The surface this antibody Fv covers, on a rhodanese-like domain-containing protein from Sporichthya, is built from helices and the loops beside them. Several acidic side chains lie toward the heavy chain, while leucines and neutral polar residues face the light chain. All structures and binding effects described here come from computation rather than measurement.

Target sequence: MTVTAVSPCLGFDLDAPVLSLSRSALLEAQARGAVVLDTRDAERFAAGHWPGSVNIALDGPFALQATLAFCGNAEIALICDPGTEVEARNQLGGLGLHRVCGVLAGGLGPLDAHRLVTGLANESARTA

Starting design: VH: QVQLQQSGADLVRPGASVKLSCTASGFTLTDHRMHWVKQRPEQGLEWIGRIYPLVGSTKYAPKFQDKATLTADTSSNTAYLQLSSLTSEDTAVYYCGRLRYRDSWGQGTTLTVSS VL: DIVMTQSQKLMSTSVGDRVSITCKASQIIILNVAWYQQKPGQSPKPLIYLISNRYTGVPDRFTGSGSGTDFTLTINNVQSDDLADYFCLQKESRVKTFGAGTKLELK

Predicted structure:
Amino acid sequence: MTVTAVSPCLGFDLDAPVLSLSRSALLEAQARGAVVLDTRDAERFAAGHWPGSVNIALDGPFALQATLAFCGNAEIALICDPGTEVEARNQLGGLGLHRVCGVLAGGLGPLDAHRLVTGLANESARTA
Amino acid sequence: QVQLQQSGADLVRPGASVKLSCTASGFTLTDHRMHWVKQRPEQGLEWIGRIYPLVGSTKYAPKFQDKATLTADTSSNTAYLQLSSLTSEDTAVYYCGRLRYRDSWGQGTTLTVSS
Amino acid sequence: DIVMTQSQKLMSTSVGDRVSITCKASQIIILNVAWYQQKPGQSPKPLIYLISNRYTGVPDRFTGSGSGTDFTLTINNVQSDDLADYFCLQKESRVKTFGAGTKLELK
């Protein structure tokens, strides 16, 4: 796979907040084919994650892994640790992945426990 | 306004331990990965490690794995760097900071290890 | 660990000049290169993140560029206020590493 970096400053507001998604909005995005990308550490993902989500830890080699996992027209909905949402969107944007539709409001919390699954990270993300 | 206030200069003897502090204001420490950096005049900047207080996870550069311990106290919004078995090589300025988008750095703490 | 090499330890320049400070990585870096400015007695000040994006408040005469293993901070129309040490940082891997720094001084 050939990776080409795209300049982050072209047509992209790096200071803009990331749109917050309700749980129902995240389910709707997933149903229409958006990849739910969970940027938490792999250990926390394995302990409990949104069903069907893909894990690429922001604190690891995120840019490399995202480049390998996605093509440029992929729609992505984020699950992030609080305070990391803009950084995740900005790195994806720098890779040419501009269709970030939002981030789960407040990240995963105790009230989500009933819907989470356990297990290792998914092997790859789908592309549109 | 975001600020990181570090503890004052410290003079310690070889073989001792020290605990340096970094108190955040204007943001909640638990929401951010907090990094520590060592600076010596002739050696430049060295990344020590980071702590993510929300989950208590830490990562260290290999050089500092047995030297440094990162902790945080969420109730006081304070991150700590503990250095053990001090030698003259540990004489440096130590910074805490956020090293991501909207990054910010504390003012630094000068540590002098002298017999 | 990714080694970041700034081969130029000291650069002499004049006000109004264009200077380029280079940083070479021991491995390919996709995106996460940052640049910092540090003046004596001060903490490092962020200039550039994600190779080419200026932090808010950084003058547009500072530009970042590069790809692969070769990265450059360019200062156009150098001002006396730009005399400082400049460091690259890679944040691509789990272990973050800095370049050794380049000092910019007046002739």

Numbering runs sequentially along each chain, not by an antibody scheme. At the start, heavy-chain Arg33, Arg50, Arg100 and Arg102 form salt bridges with a set of target acids: Asp15, Asp59, Asp81 and Glu87. Light-chain Ile30, Leu31 and Leu50 rest against the target's helices.

## Variant 1

The first variant combines heavy-chain Y52R with light-chain L31V/N53M. It is predicted to bind far more weakly than the starting design, which is retained.

Heavy-chain Arg52 trades the tyrosine's hydrogen bond to target Asp81 for a salt bridge, but lies near the like charge of target Arg44, and heavy-chain Arg33 loses its own bridge to that aspartate. Light-chain Val31 no longer reaches target Gln91, while light-chain Met53 adds contact with target Leu10. Repulsion and lost packing are plausible costs, though no swap is isolated.

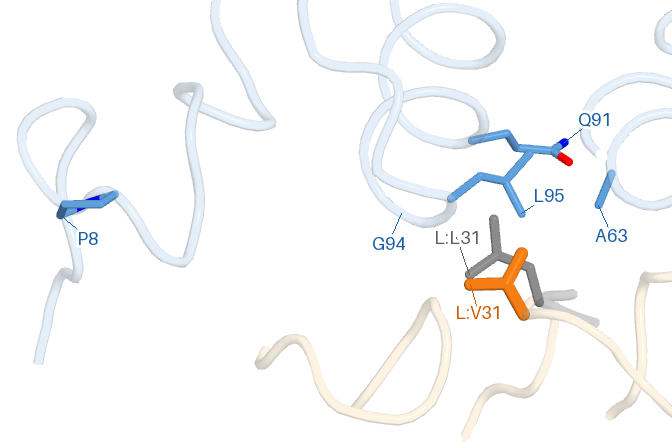
Light-chain L31V is shown with the old side chain gray, the new one orange, and target residues, including Gln91, Gly94 and Leu95, blue. Each close-up shows one of several predicted models, with close polar atoms joined by dashes; the discussion ignores those that don't recur across predictions.

## Variant 2

With light-chain L31G, computed binding comes out far weaker than for the starting design, and the swap is dropped. This CDR-L1 leucine lies against target Gln91, Gly94 and Leu95. With glycine, the binder cannot be placed reliably, suggesting that the side chain helps anchor it.

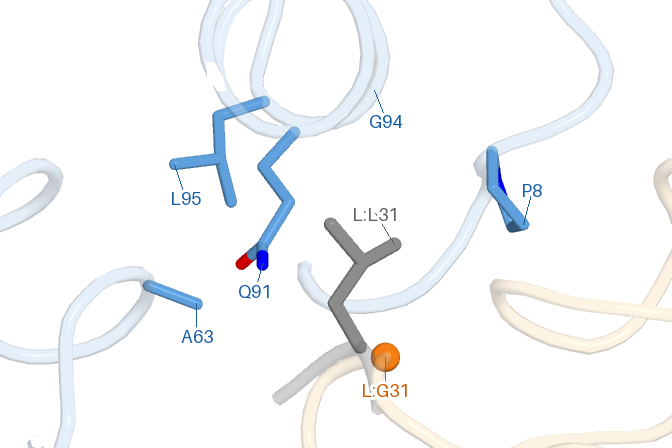
Light-chain L31G is shown beside target Gln91, Gly94 and Leu95.

## Variant 3

The light-chain N53E variant's predicted affinity stays roughly level with the start, so asparagine remains. Both side chains touch target Leu14 from CDR-L2, and the added charge finds no partner.

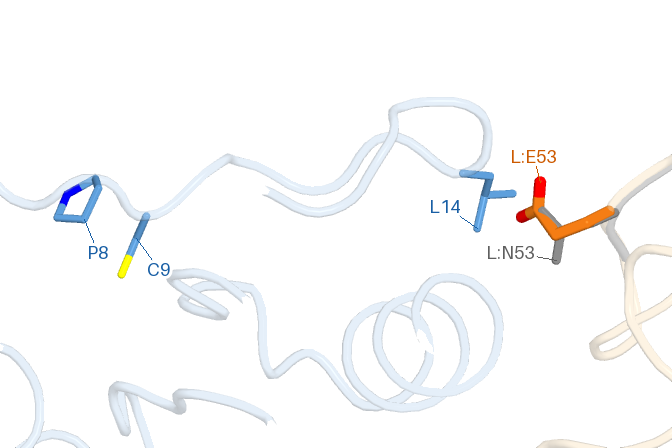
Light-chain N53E appears with target Pro8, Cys9 and Leu14.

## Variant 4

Next comes heavy-chain V55T. This binder is predicted to bind more strongly than the start and becomes the best design so far. Valine and threonine both rest against target Arg44 from CDR-H2, so the contacts do not explain the gain. A hydroxyl may suit that charged neighbor better than a methyl group does.

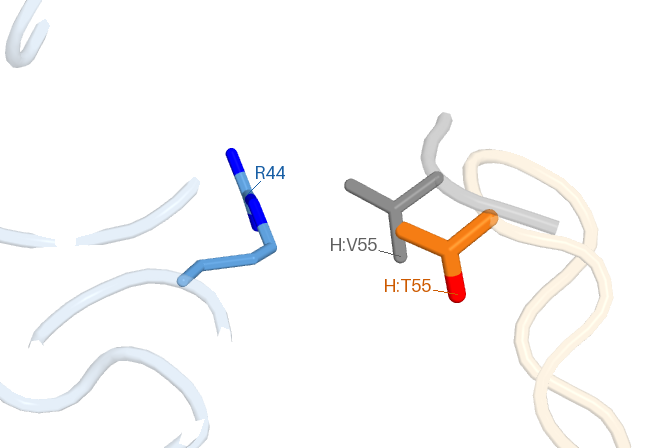
Heavy-chain V55T is shown beside target Arg44.

## Variant 5

With heavy-chain R100D, modelled binding comes out stronger than for the best design so far, and the swap is carried forward. This CDR-H3 position loses its salt bridge with target Glu87 but still touches it, an unpromising exchange on charge alone. However, heavy-chain His32 now meets target Gly83, and heavy-chain Tyr52 hydrogen-bonds to the backbone of target Pro82. The shorter side chain may let the binder settle against this loop.

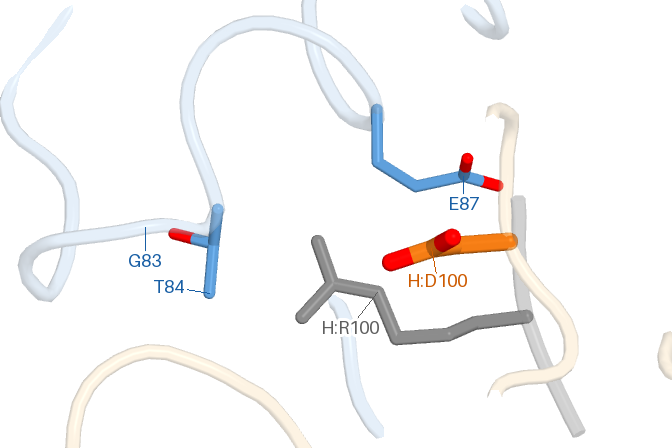
Heavy-chain R100D appears with target Gly83, Thr84 and Glu87.

## Variant 6

The heavy-chain T30N/R33Y/L54G variant's predicted affinity rises above that of the best design so far, and all three swaps are kept.

In CDR-H1, Tyr33 gives up the arginine's salt bridges to target Asp59 and Asp81, and lies against target Asp59 and Thr84. Heavy-chain Gly54 loses the leucine's contact with target Pro82, and heavy-chain position 30 has no lasting contact before or after. Elsewhere, heavy-chain Tyr52 reaches target Thr84, light-chain Tyr49 hydrogen-bonds to target Asn90, and light-chain Lys96 pairs with target Asp59. The overall fit may be better, but no single swap can take the credit.

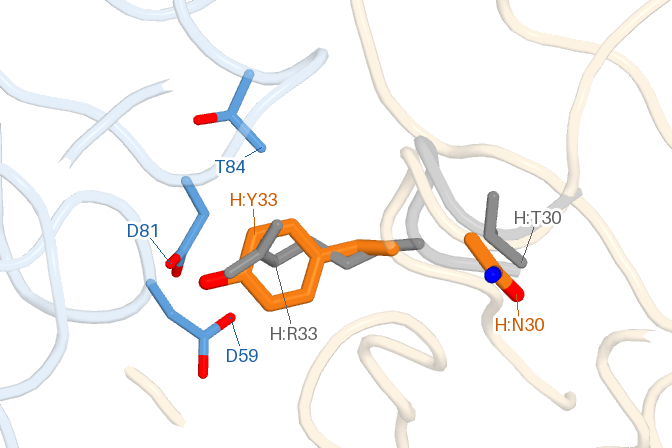
Heavy-chain T30N/R33Y is shown with target Asp59, Asp81 and Thr84.

## Variant 7

This variant carries heavy-chain R50K. It is expected to bind about as strongly as the best design so far and is not adopted. Lysine preserves the CDR-H2 salt bridge to target Asp59, so either positive side chain seems to serve, although light-chain Lys96 loses its bridge to the same acid.

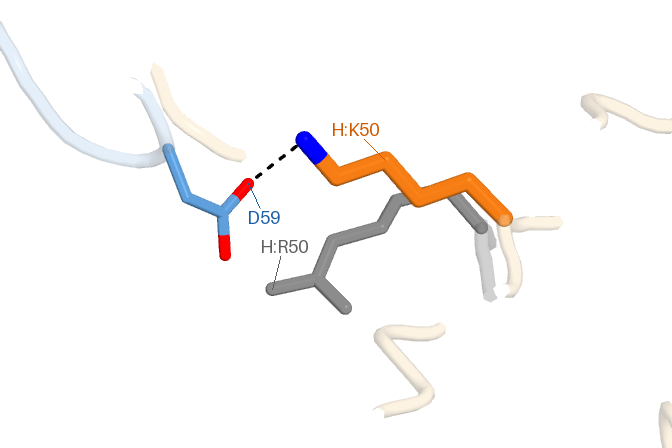
Heavy-chain R50K is shown beside target Asp59.

## Variant 8

With heavy-chain D31A and light-chain L31E/Y49N, predicted binding comes out far weaker than for the best design so far, which stands.

Beforehand, heavy-chain Asp31 touches target Pro82, light-chain Leu31 covers target Gly94 and Leu95, and light-chain Tyr49 hydrogen-bonds to target Glu87 and Asn90. The variant has no dependable binding arrangement, so its contacts are unknown. A charge at the leucine's nonpolar site is a likely liability, though the other swaps may contribute.

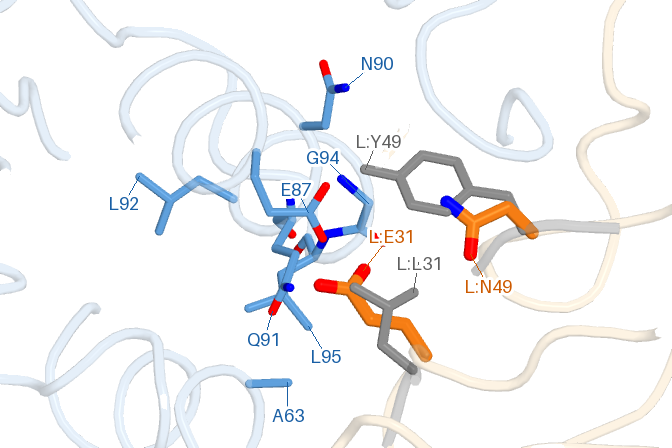
Light-chain L31E/Y49N is laid onto the earlier design's pose, with target Glu87, Asn90, Gly94 and Leu95.

## Variant 9

For heavy-chain D31S/Y101Q with light-chain N32D, computed affinity stays about level with the best design so far, and none is kept.

Heavy-chain Gln101 loses the tyrosine's contacts with target Glu87 but touches target Leu14 and hydrogen-bonds to target Asp15. Heavy-chain Ser31 only grazes the target's Pro82 loop. Light-chain Asp32 retains the hydrogen bond to target Gln91 while bringing a like charge near target Glu87. Gains and losses may cancel.

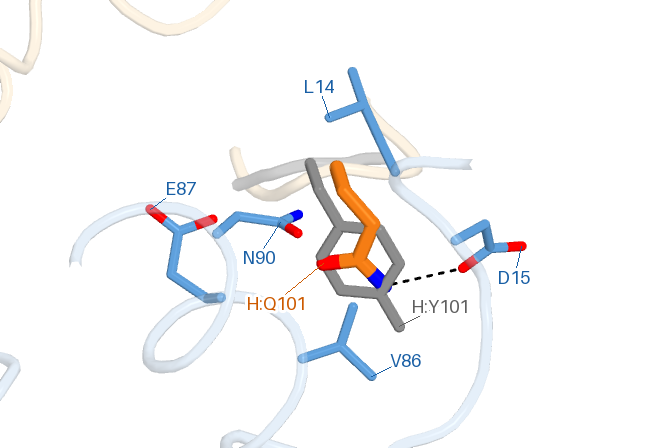
Heavy-chain Y101Q appears with target Leu14, Asp15, Val86 and Glu87.

## Variant 10

The next swap is light-chain K96N. This binder is predicted to roughly match the best design so far, which keeps its lysine. The CDR-L3 salt bridge to target Asp59 disappears, while heavy-chain Lys59 gains a hydrogen bond to that aspartate's backbone. The bridge appears dispensable or replaceable.

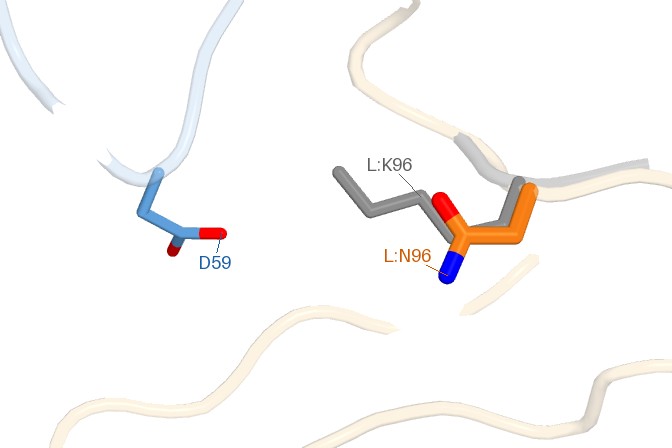
Light-chain K96N is shown with target Asp59.

## Variant 11

With heavy-chain D31F and light-chain N32Q/S52V, modelled binding comes out far weaker than for the best design so far, and the swaps are discarded.

Beforehand, heavy-chain Asp31 meets target Pro82, light-chain Asn32 hydrogen-bonds to target Gln91, and light-chain Ser52 hydrogen-bonds to the backbone of target Pro8. Added bulk could disturb any of these sites, but no reliable complex emerges to show which.

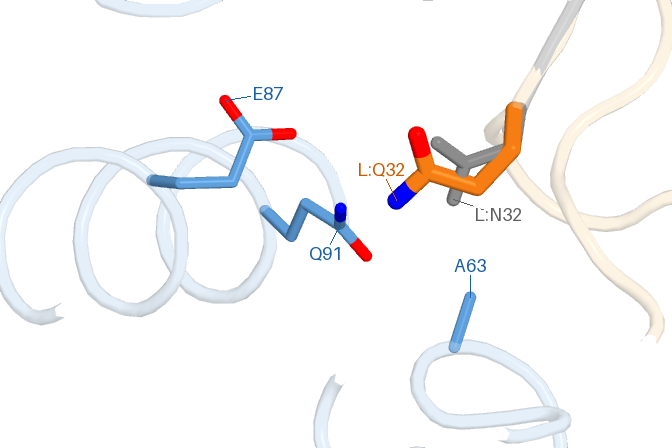
Light-chain N32Q is laid onto the earlier design's pose, with target Ala63, Glu87 and Gln91.

## Variant 12

The light-chain L50I variant's predicted affinity sinks far below that of the best design so far, so leucine stays. Leucine nestles against target Asn90 and Gln91 from CDR-L2, whereas isoleucine only brushes the former. Because the two are isomers, shape is the likely cause: branching nearer the backbone seems to fit this helix poorly.

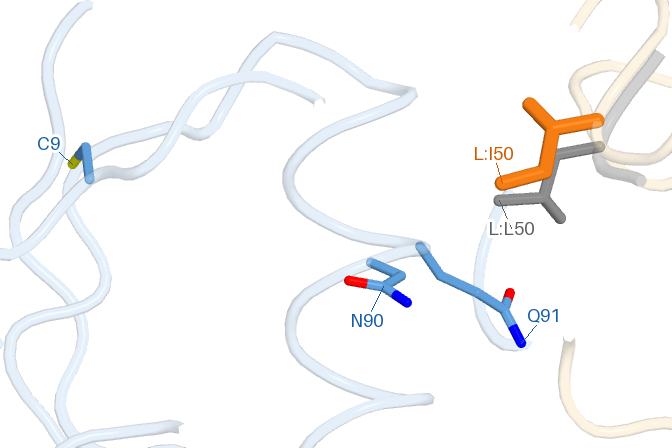
Light-chain L50I appears with target Cys9, Asn90 and Gln91.

## Variant 13

Here heavy-chain T55D/Y101V joins light-chain I30Y. This binder is expected to bind far more weakly than the best design so far and is set aside.

The binder shifts on the target. Light-chain Tyr30 meets target Pro82 instead of Ala63 and Leu64. Heavy-chain Val101 leaves target Asp15, Val86 and Glu87 and merely skims target Thr118, while heavy-chain Asp55 loses the threonine's faint contacts. An oversized ring at one site or a missing ring at another could drive the shift, but the effects cannot be separated.

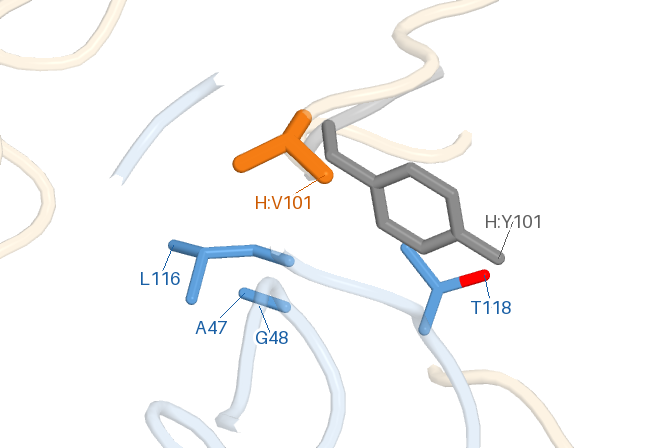
Heavy-chain Y101V is shown with the old binder laid onto the new pose, near target Ala47, Gly48, Leu116 and Thr118.

## Variant 14

With light-chain E92M, computed binding comes out about equal to that of the best design so far, which is unchanged. In CDR-L3, glutamate skims target residues Gly60 through Leu64, whereas methionine rests on target Pro61. This firmer contact apparently adds little.

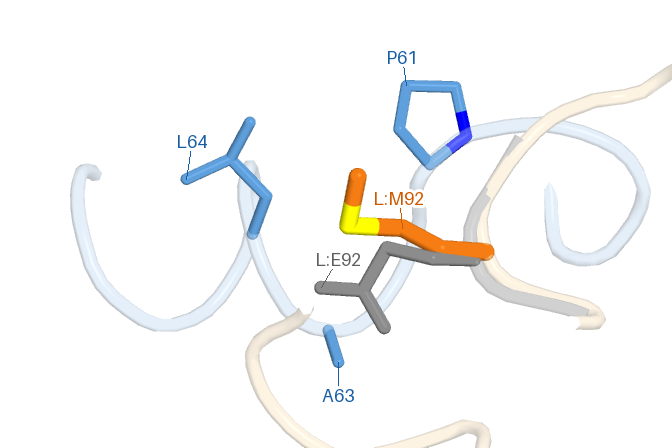
Light-chain E92M appears with target Pro61, Ala63 and Leu64.

## Variant 15

The light-chain Y49L variant's predicted affinity stays about level with the best design so far, and tyrosine is retained. Leucine at this framework position keeps contact with target Leu14 but loses the packing and hydrogen bonds to target Glu87 and Asn90. Heavy-chain packing against target Gly83 and Glu87 also falls away. The hydrogen bonds may offer little net benefit because water can replace them.

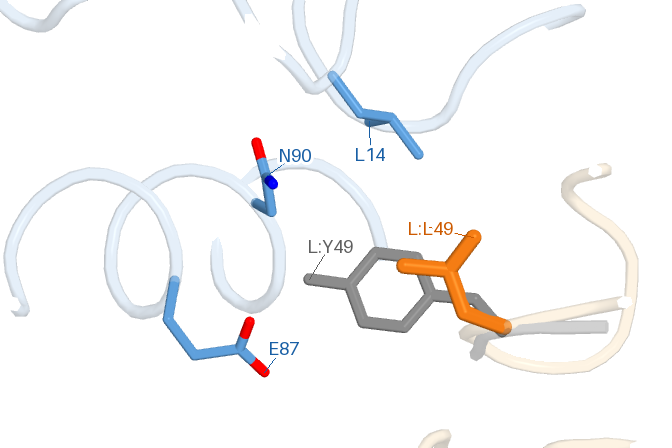
Light-chain Y49L is shown with target Leu14, Glu87 and Asn90.

## The resulting design

The best design overall is variant 6, carrying heavy-chain T30N/R33Y/L54G/V55T/R100D and the original light chain. It is predicted to bind far more strongly than the start, with a confidently modelled interface.

Final design: VH: QVQLQQSGADLVRPGASVKLSCTASGFTLNDHYMHWVKQRPEQGLEWIGRIYPGTGSTKYAPKFQDKATLTADTSSNTAYLQLSSLTSEDTAVYYCGRLDYRDSWGQGTTLTVSS VL: DIVMTQSQKLMSTSVGDRVSITCKASQIIILNVAWYQQKPGQSPKPLIYLISNRYTGVPDRFTGSGSGTDFTLTINNVQSDDLADYFCLQKESRVKTFGAGTKLELK

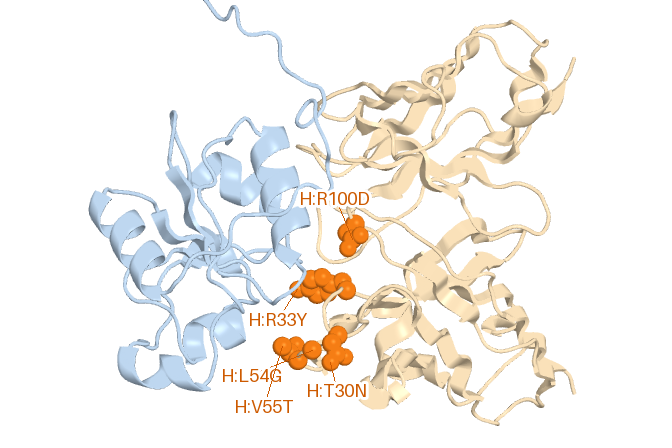
The whole final complex is shown with the target pale blue, the binder pale orange, and side chains that differ from the start as orange spheres.

On the light chain, the predictions favor leucines at positions 31 and 50, fitted against the target helix that bears Asn90 through Leu95. Removing the first side chain or moving the branch of the second is very costly. Light-chain Ile30, Asn32 and Ser52 also hold contacts, and larger replacements are best treated cautiously, although that evidence comes only from combined swaps. Light-chain positions 49, 53, 92 and 96 each tolerate the single swap tried.

On the heavy chain, the predictions favor threonine at 55, aspartate over arginine at 100, and Tyr33 together with Asn30 and Gly54. Either positive side chain tried at 50 serves target Asp59, while the retained heavy-chain Tyr52, Tyr101 and Arg102 cover the target's Asp81 loop, Glu87 and Asp15. Avoid assuming that every target acid needs an arginine, especially near target Arg44. In these models, a close fit appears to matter more than extra salt bridges.